# Antibody variants against a bacterial HEAT repeat protein

A glutamate projects from a helix of the target, a bacterial HEAT repeat domain-containing protein, and meets both chains of an antibody Fv. The trials below compare variants of that Fv, each against the best design so far, called the reference. All structures and binding outcomes are computational estimates, and none has been measured.

Target sequence: MRRAVTEGLRIWTSRDYFKQHPEIAVQLLSKLNDDESEYVRKSVGNALKDISKKHEKLVINELEQWDLSKKTINQVYKYAMKYIQKKGGHAL

Starting Fv: VH: QVQLVQSGAEVKKPGASVKVSCKAFGYTFTGHYMHWVRQAPGQGLEWVGWINPNSGITRYAQKFQGRVTMTRDTSISTAYMELSRLRSDDTAVYYCARLNPELGGAAFAYWGQGTMVTVSS VL: DIQMTQSPSSVSASVGDRVTIACQASQSIGNNLNWYQQRPGKAPQLLIYKASTLASGVPSRFSGSGSGTDFTLTINSLQPEDFATYYCQQDYLSSRTFGGGTKLEIK

Folding the sequences together gives this model.
């Protein structure tokens, strides 16, 4: 629990590393998609949304693996998809 | 037990449309993407696209963009794939398929039995 | 899209033989490679995911190896039920692509 929150904050503060390694950022953020804190979940979702602006395929590949029947995970998913959803759900 | 049950075989003429159904059992239908994969007789497998059954968001392979429409009816846990302007080379078995998140990968762990669509003049 | 090339397209083998099937991706896909078995008239079944992890219920005579662009499926001591077609498939991109298949025939 505390470790998950601490890792979320560290991910945010290490943005330059994750610009070079977006796959690692997506993996770490995905581990927090069911965090007990709504604040952490919202931050995770918005971070994935921001990554999706330049790395749509990477983020979609990760999100399609999630079990969206869990309300907490589905909440993060909805934040994460906001940019992709605005573009429409077709092709590429 | 996860089970995907598809509609029966269809015979169509070129230029027509076909709509294949896939009814889901044994899990929360809206919690998992539904994928579609096809296989022409004696040929390999080809990914067609996916739908998120909760939101209705779709992604299609470029080859099918503009001819395929994926929809769902959440009240009966059923996904649909409609293919329009059919050609003879659309003759194939069409499968629905689903991932298993517990595997931690993006492989198709569950498959429908397939629906044969024959397009002949 | 990522092109997946399987070889050979077919192989004839006897019960008890070892068979190796190759799969090559047109770009690096890490370990994002799956293997499926398809028996005649049946839907594909997942054999191996993440390049080397056996799916539940798959016999230990099946193994997968490789990473990056070059992958191998190995079947040790073939059994009669193993005569089928095998497909590799990348899931690195959401737009999945399959290899052309390898038909494993008895004889």

Numbering is sequential along each chain, and antibody residues are marked heavy or light. At the start, the glutamate, target Glu64, forms a salt bridge with light Arg96, hydrogen-bonds to heavy Trp50 and light Ser94, and lies against heavy Tyr33 and Leu99. The heavy chain also reaches target Tyr77 and the loop around target Leu68, while light CDR3 meets target Lys57 and Asn61.

## 1. Heavy Y33F/A106G

With heavy Y33F/A106G, predicted affinity rises, and the variant becomes the reference. In CDR1, heavy Phe33 still rests against target Glu64 and Tyr77 but lacks the hydroxyl that bonded to Tyr77. In CDR3, heavy Gly106 largely withdraws from target Gln65. These losses do not explain the gain, and neither edit can be credited alone.

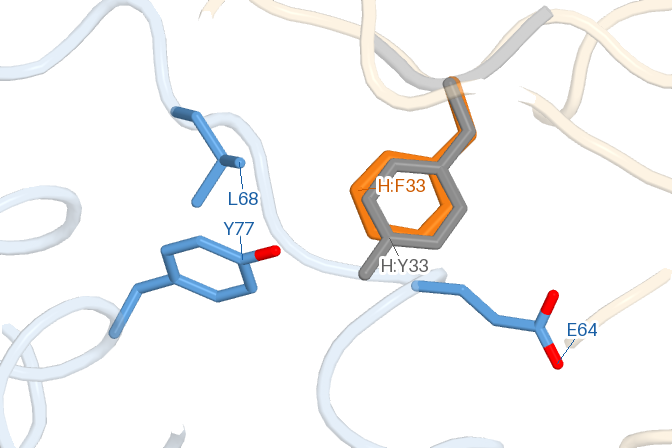
Heavy Y33F, with the old side chain in gray, the new in orange, and target Glu64, Leu68 and Tyr77 in blue. Each close-up shows one of several predicted models, with close polar atoms joined by dashes; the text counts only contacts that most of the models share.

## 2. Heavy F33Y/P101V

Under heavy F33Y/P101V, interaction with the target is predicted to be disfavoured, so the reference stands. Heavy Tyr33 recovers its hydrogen bond to target Tyr77. In CDR3, heavy Pro101 lay against target Gln65, Trp66 and Asp67, whereas valine reaches only Asp67. Either edit could carry the cost.

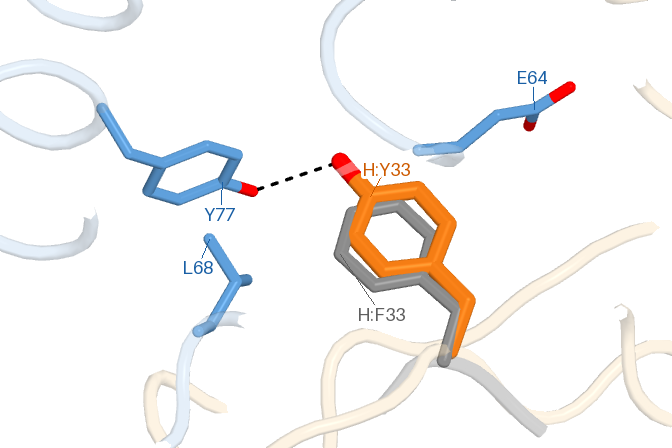
Heavy F33Y beside target Glu64, Leu68 and Tyr77.

## 3. Heavy P101I

Under heavy P101I, the modelled interface becomes stronger, and the edit is carried forward. Isoleucine keeps contact with target Gln65 and Asp67 but not Trp66. Among several shifts elsewhere, the backbones of heavy Gly105 and light Ser94 gain hydrogen bonds to target Gln65 and Lys57, respectively. Replacing the rigid proline may let the loop settle more favourably.

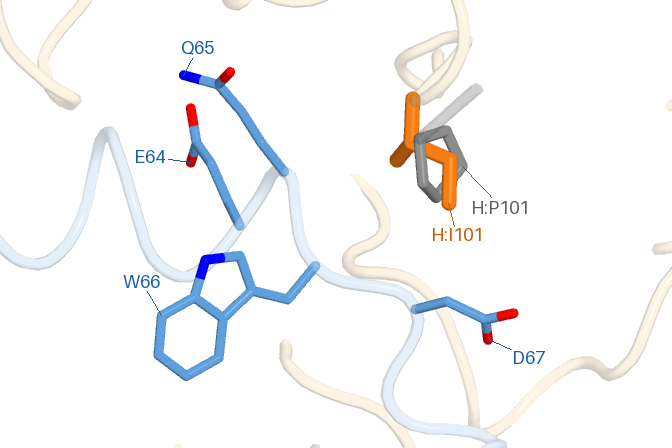
Heavy P101I with target Glu64, Gln65, Trp66 and Asp67.

## 4. Heavy W50Y/S55A and light S95K

The edits are heavy W50Y/S55A and light S95K, and the predicted hold on the target is far looser. In the reference, which stays, heavy Trp50 covers target Ile60, heavy Ser55 grazes target Tyr77, and light Ser95 hydrogen-bonds to target Lys57. The variant cannot be placed reliably, so reduced aromatic surface and repulsion between lysines remain conjectures.

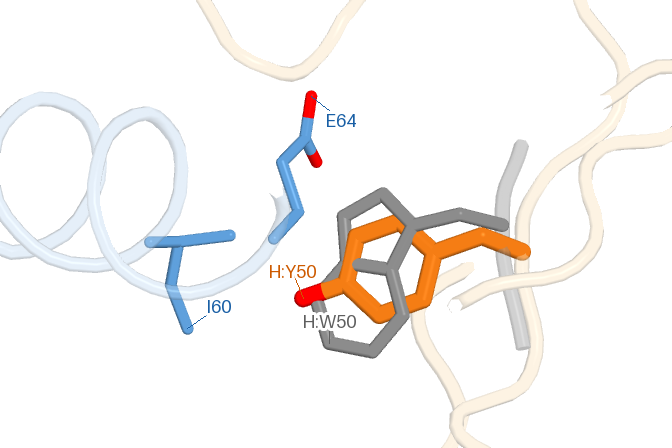
Heavy W50Y near target Ile60 and Glu64.

## 5. Heavy I101S/G105N and light Y92L

For heavy I101S/G105N with light Y92L, we expect binding far weaker than the reference's, and the edits are dropped. Heavy Ser101 trades packing against target Gln65 and Asp67 for a hydrogen bond to the Gln65 backbone, while heavy Asn105 keeps glycine's backbone bond. Light Leu92 scarcely reaches target Leu58, where tyrosine rested. Lost packing on either chain is a plausible cause.

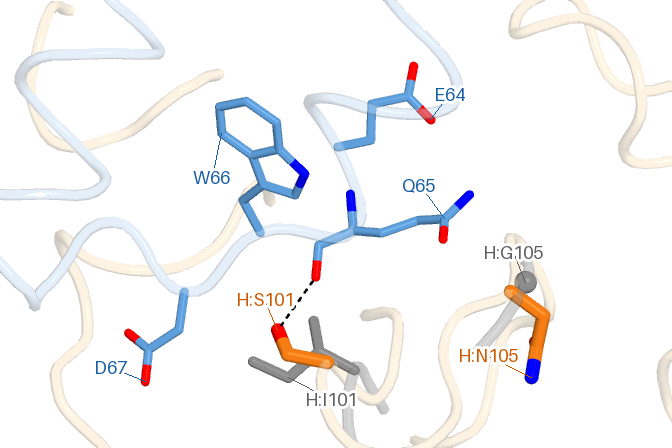
Heavy I101S/G105N along target Glu64, Gln65, Trp66 and Asp67.

## 6. Heavy F33R/R59T

With heavy F33R/R59T, predicted affinity falls steeply, leaving the reference in place. Heavy Phe33 lay against target Glu64, Leu68 and Tyr77, and heavy Arg59 in CDR2 formed a salt bridge with target Glu56 and bonded to the backbone of target Ile84. No dependable model of the complex emerges. Burying a charge in place of the ring, or losing the arginine's reach, may be responsible.

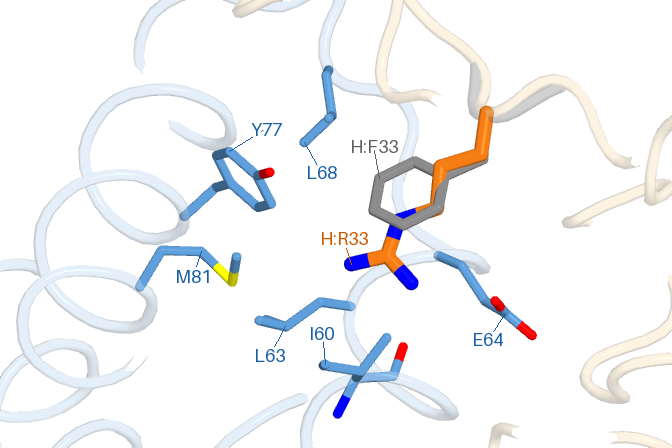
Heavy F33R laid onto the reference's pose, among target residues including Leu63, Glu64, Leu68 and Tyr77.

## 7. Heavy N52V

Under heavy N52V, interaction is predicted to be favoured, and valine enters the reference. This CDR2 position exchanges a hydrogen bond to target Tyr77 for nonpolar contact with it. Heavy Ser55 takes up hydrogen bonding to that tyrosine, and heavy Phe33 shifts from it to target Leu63. The arrangement probably suits both the tyrosine's ring and its hydroxyl.

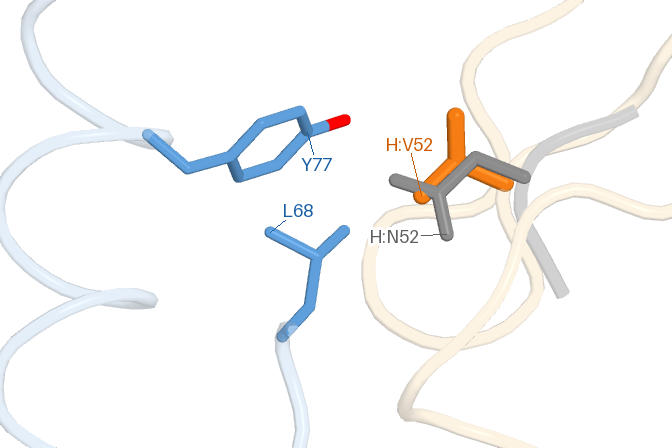
Heavy N52V beside target Leu68 and Tyr77.

## 8. Heavy G31D/R59K

Under heavy G31D/R59K, the computed interface becomes far weaker, and neither edit is kept. Heavy Gly31 in CDR1 bonded backbone to backbone with target Leu68, and heavy Arg59 engaged target Glu56 and Ile84. The variant's placement is uncertain. Aspartate might distort the backbone or repel target Asp67, and lysine preserves arginine's charge without its hydrogen-bonding geometry.

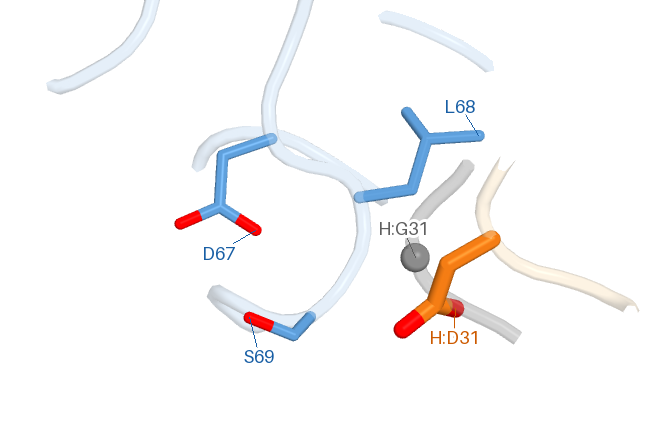
Heavy G31D with target Asp67, Leu68 and Ser69.

## 9. Heavy W50Q

The edit is heavy W50Q, and the expected hold is far looser, so tryptophan stays. Its indole, in CDR2, lies against target Ile60, whereas glutamine only brushes Ile60 and Glu64. Heavy Arg59 also loses its bond to target Ile84. This isolated edit suggests that the helix needs a broad nonpolar partner here.

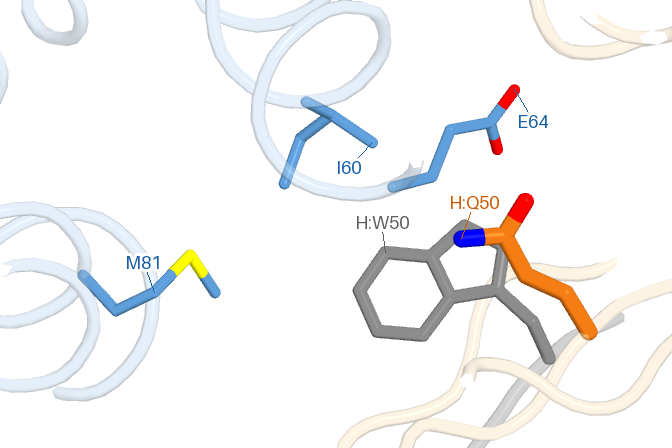
Heavy W50Q near target Ile60, Glu64 and Met81.

## 10. Heavy V52I

For heavy V52I, we expect binding on par with the reference's, and valine is retained. Both branched side chains lean on target Tyr77, and the extra carbon appears to fit without adding anything useful.

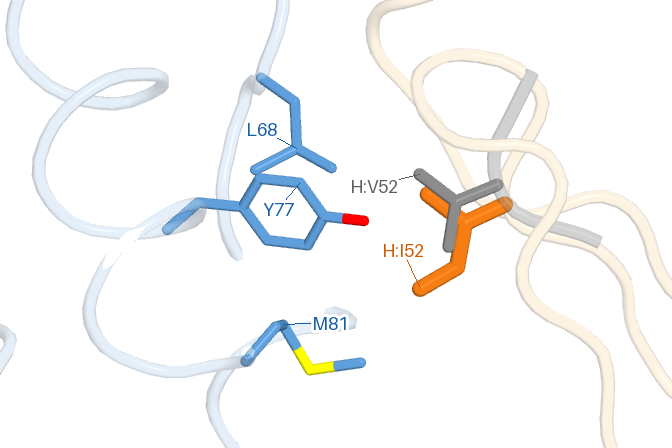
Heavy V52I among target Leu68, Tyr77 and Met81.

## 11. Heavy F33Y

With heavy F33Y, predicted affinity falls, and phenylalanine stays. Tyrosine hydrogen-bonds to target Tyr77 but leaves target Leu63. Meanwhile heavy Ser55 loses its own bond to Tyr77, and heavy Trp50 parts from target Ile60. The hydroxyl, now tested alone, seems to cost more in displaced contacts than its bond returns.

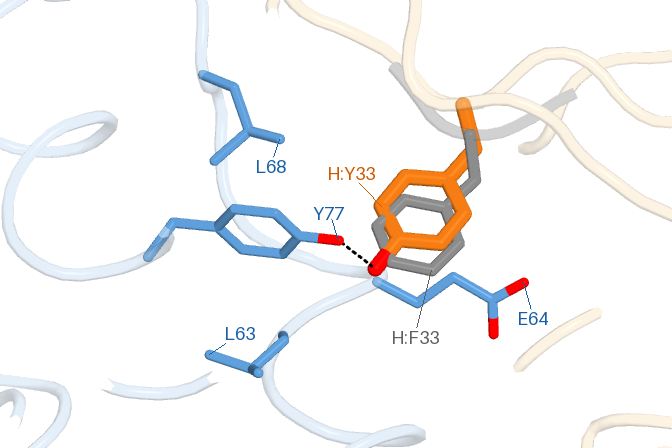
Heavy F33Y with target Leu63, Glu64, Leu68 and Tyr77.

## 12. Heavy F33L and light Y92R

Under heavy F33L with light Y92R, interaction is predicted to be strongly disfavoured, and the reference stands. Heavy Leu33 keeps target Glu64 but loses Leu63. Light Arg92 hardly meets target Asn61, to which the tyrosine's backbone bonded. Each edit removes an aromatic ring, and their effects cannot be separated.

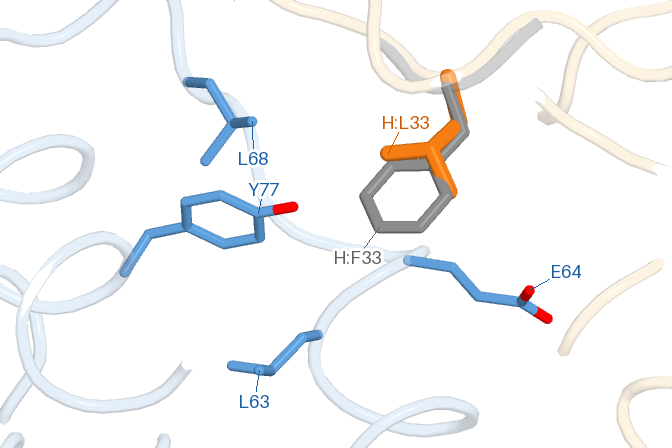
Heavy F33L facing target Leu63, Glu64, Leu68 and Tyr77.

## 13. Heavy S55F and light S94I

Under heavy S55F with light S94I, the modelled interface becomes far weaker, so both serines remain. Heavy Phe55 contacts target Tyr77 and Lys78 but cannot supply serine's hydrogen bond to Tyr77. Light Ile94 meets target Ile60 and loses a backbone bond to target Asn61. Nonpolar bulk apparently substitutes poorly at one or both sites.

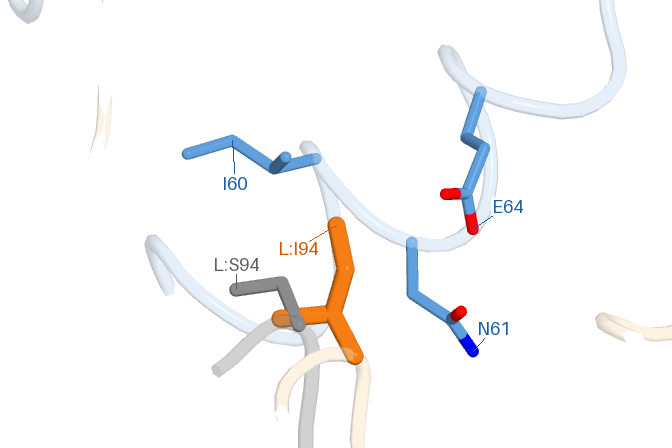
Light S94I beside target Ile60, Asn61 and Glu64.

## 14. Heavy L99F

The edit is heavy L99F, and the predicted hold is far looser, so leucine is kept. Either side chain at this CDR3 position rests against target Glu64, and the contacts do not account for so large a loss. The rigid ring may crowd the space around the glutamate.

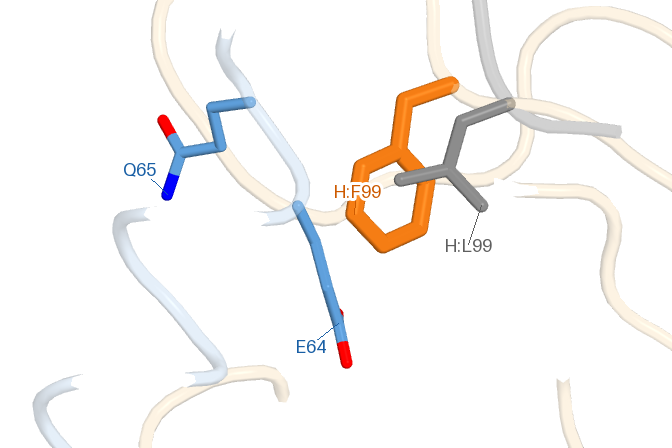
Heavy L99F next to target Glu64 and Gln65.

## 15. Heavy S55D/G106A and light S95D

For heavy S55D/G106A with light S95D, we expect binding stronger than the reference's, and all three edits are carried forward. Light Asp95 forms a salt bridge with target Lys57, where serine had no lasting contact. Heavy Asp55 preserves the hydrogen bond and packing with target Tyr77, and the methyl of heavy Ala106 restores contact with target Gln65. Any of these may contribute.

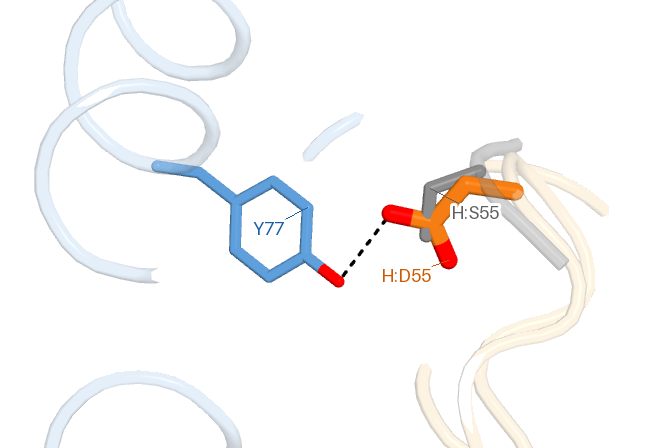
Heavy S55D beside target Tyr77.

## 16. Heavy G104A and light Y92F

With heavy G104A and light Y92F, predicted affinity is about level, and the reference is unchanged. Heavy Gly104 in CDR3 only skims target Gln65, and alanine finds no steady partner. Light Phe92 lies against target Leu58 as tyrosine does, suggesting that the hydroxyl is dispensable.

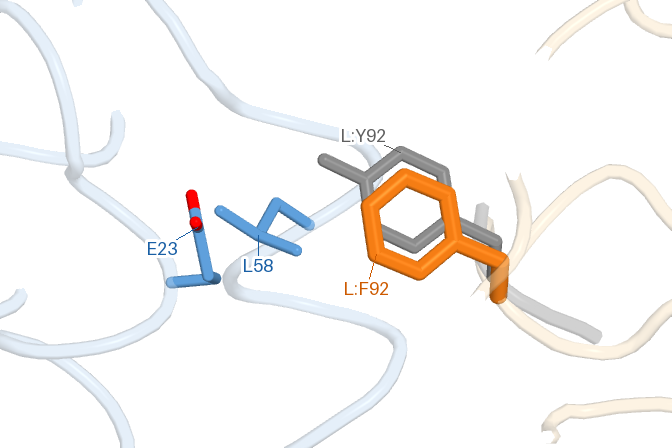
Light Y92F near target Glu23 and Leu58.

## 17. Light D95Q

Under light D95Q, interaction is predicted to be essentially unaffected, and aspartate stays. Glutamine still lies against target Lys57, with a hydrogen bond replacing the salt bridge. Light Asp1 now pairs with that lysine, which may compensate for the missing charge.

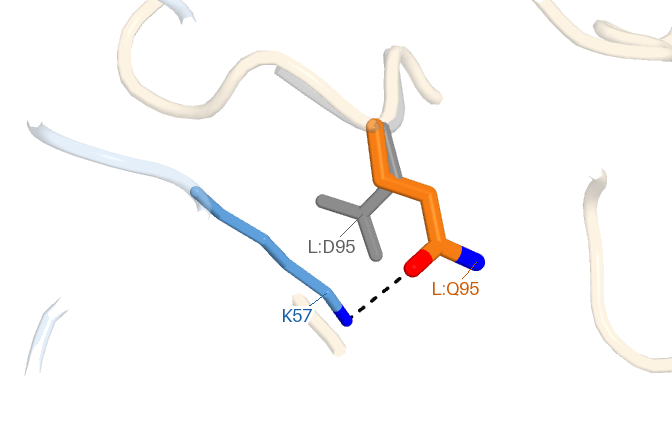
Light D95Q with target Lys57.

## 18. Heavy G104D

Under heavy G104D, the computed interface becomes neither appreciably stronger nor weaker, and glycine remains. Its glancing contact with target Gln65 has no stable counterpart in aspartate, whose charge probably faces solvent.

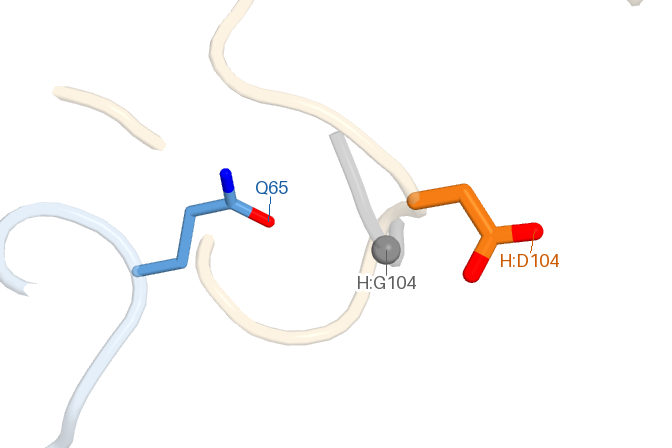
Heavy G104D near target Gln65.

## What the target asks of a binder

The best design is that of trial 15, which carries heavy Y33F/N52V/S55D/P101I and light S95D. Its interface is modelled with confidence, and its predicted binding is far better than the starting Fv's.

Final Fv: VH: QVQLVQSGAEVKKPGASVKVSCKAFGYTFTGHFMHWVRQAPGQGLEWVGWIVPNDGITRYAQKFQGRVTMTRDTSISTAYMELSRLRSDDTAVYYCARLNIELGGAAFAYWGQGTMVTVSS VL: DIQMTQSPSSVSASVGDRVTIACQASQSIGNNLNWYQQRPGKAPQLLIYKASTLASGVPSRFSGSGSGTDFTLTINSLQPEDFATYYCQQDYLSDRTFGGGTKLEIK

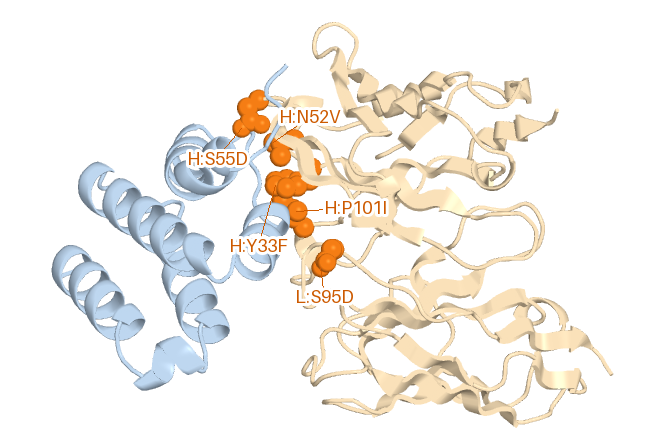
The final complex, with the target in pale blue, the Fv in pale orange, and side chains that differ from the start as orange spheres.

The predictions favour giving target Glu64 polar partners, light Arg96 and heavy His35, amid closely fitted nonpolar residues: phenylalanine at heavy 33, leucine at heavy 99, and tryptophan at heavy 50 over target Ile60. At target Tyr77 they favour valine or isoleucine at heavy 52 and a small hydrogen-bonding residue at heavy 55. Heavy Ile101 suits target Gln65 and Asp67. Light 95 accepts aspartate or glutamine opposite target Lys57, and heavy 104 tolerates alanine or aspartate.

Less directly, because the evidence comes from combined edits, the predictions support keeping heavy Gly31, heavy Arg59, light Ser94 and an aromatic ring at light 92. They argue most clearly against a hydroxyl on the ring at heavy 33, a smaller polar residue at heavy 50, and aromatic bulk at heavy 99.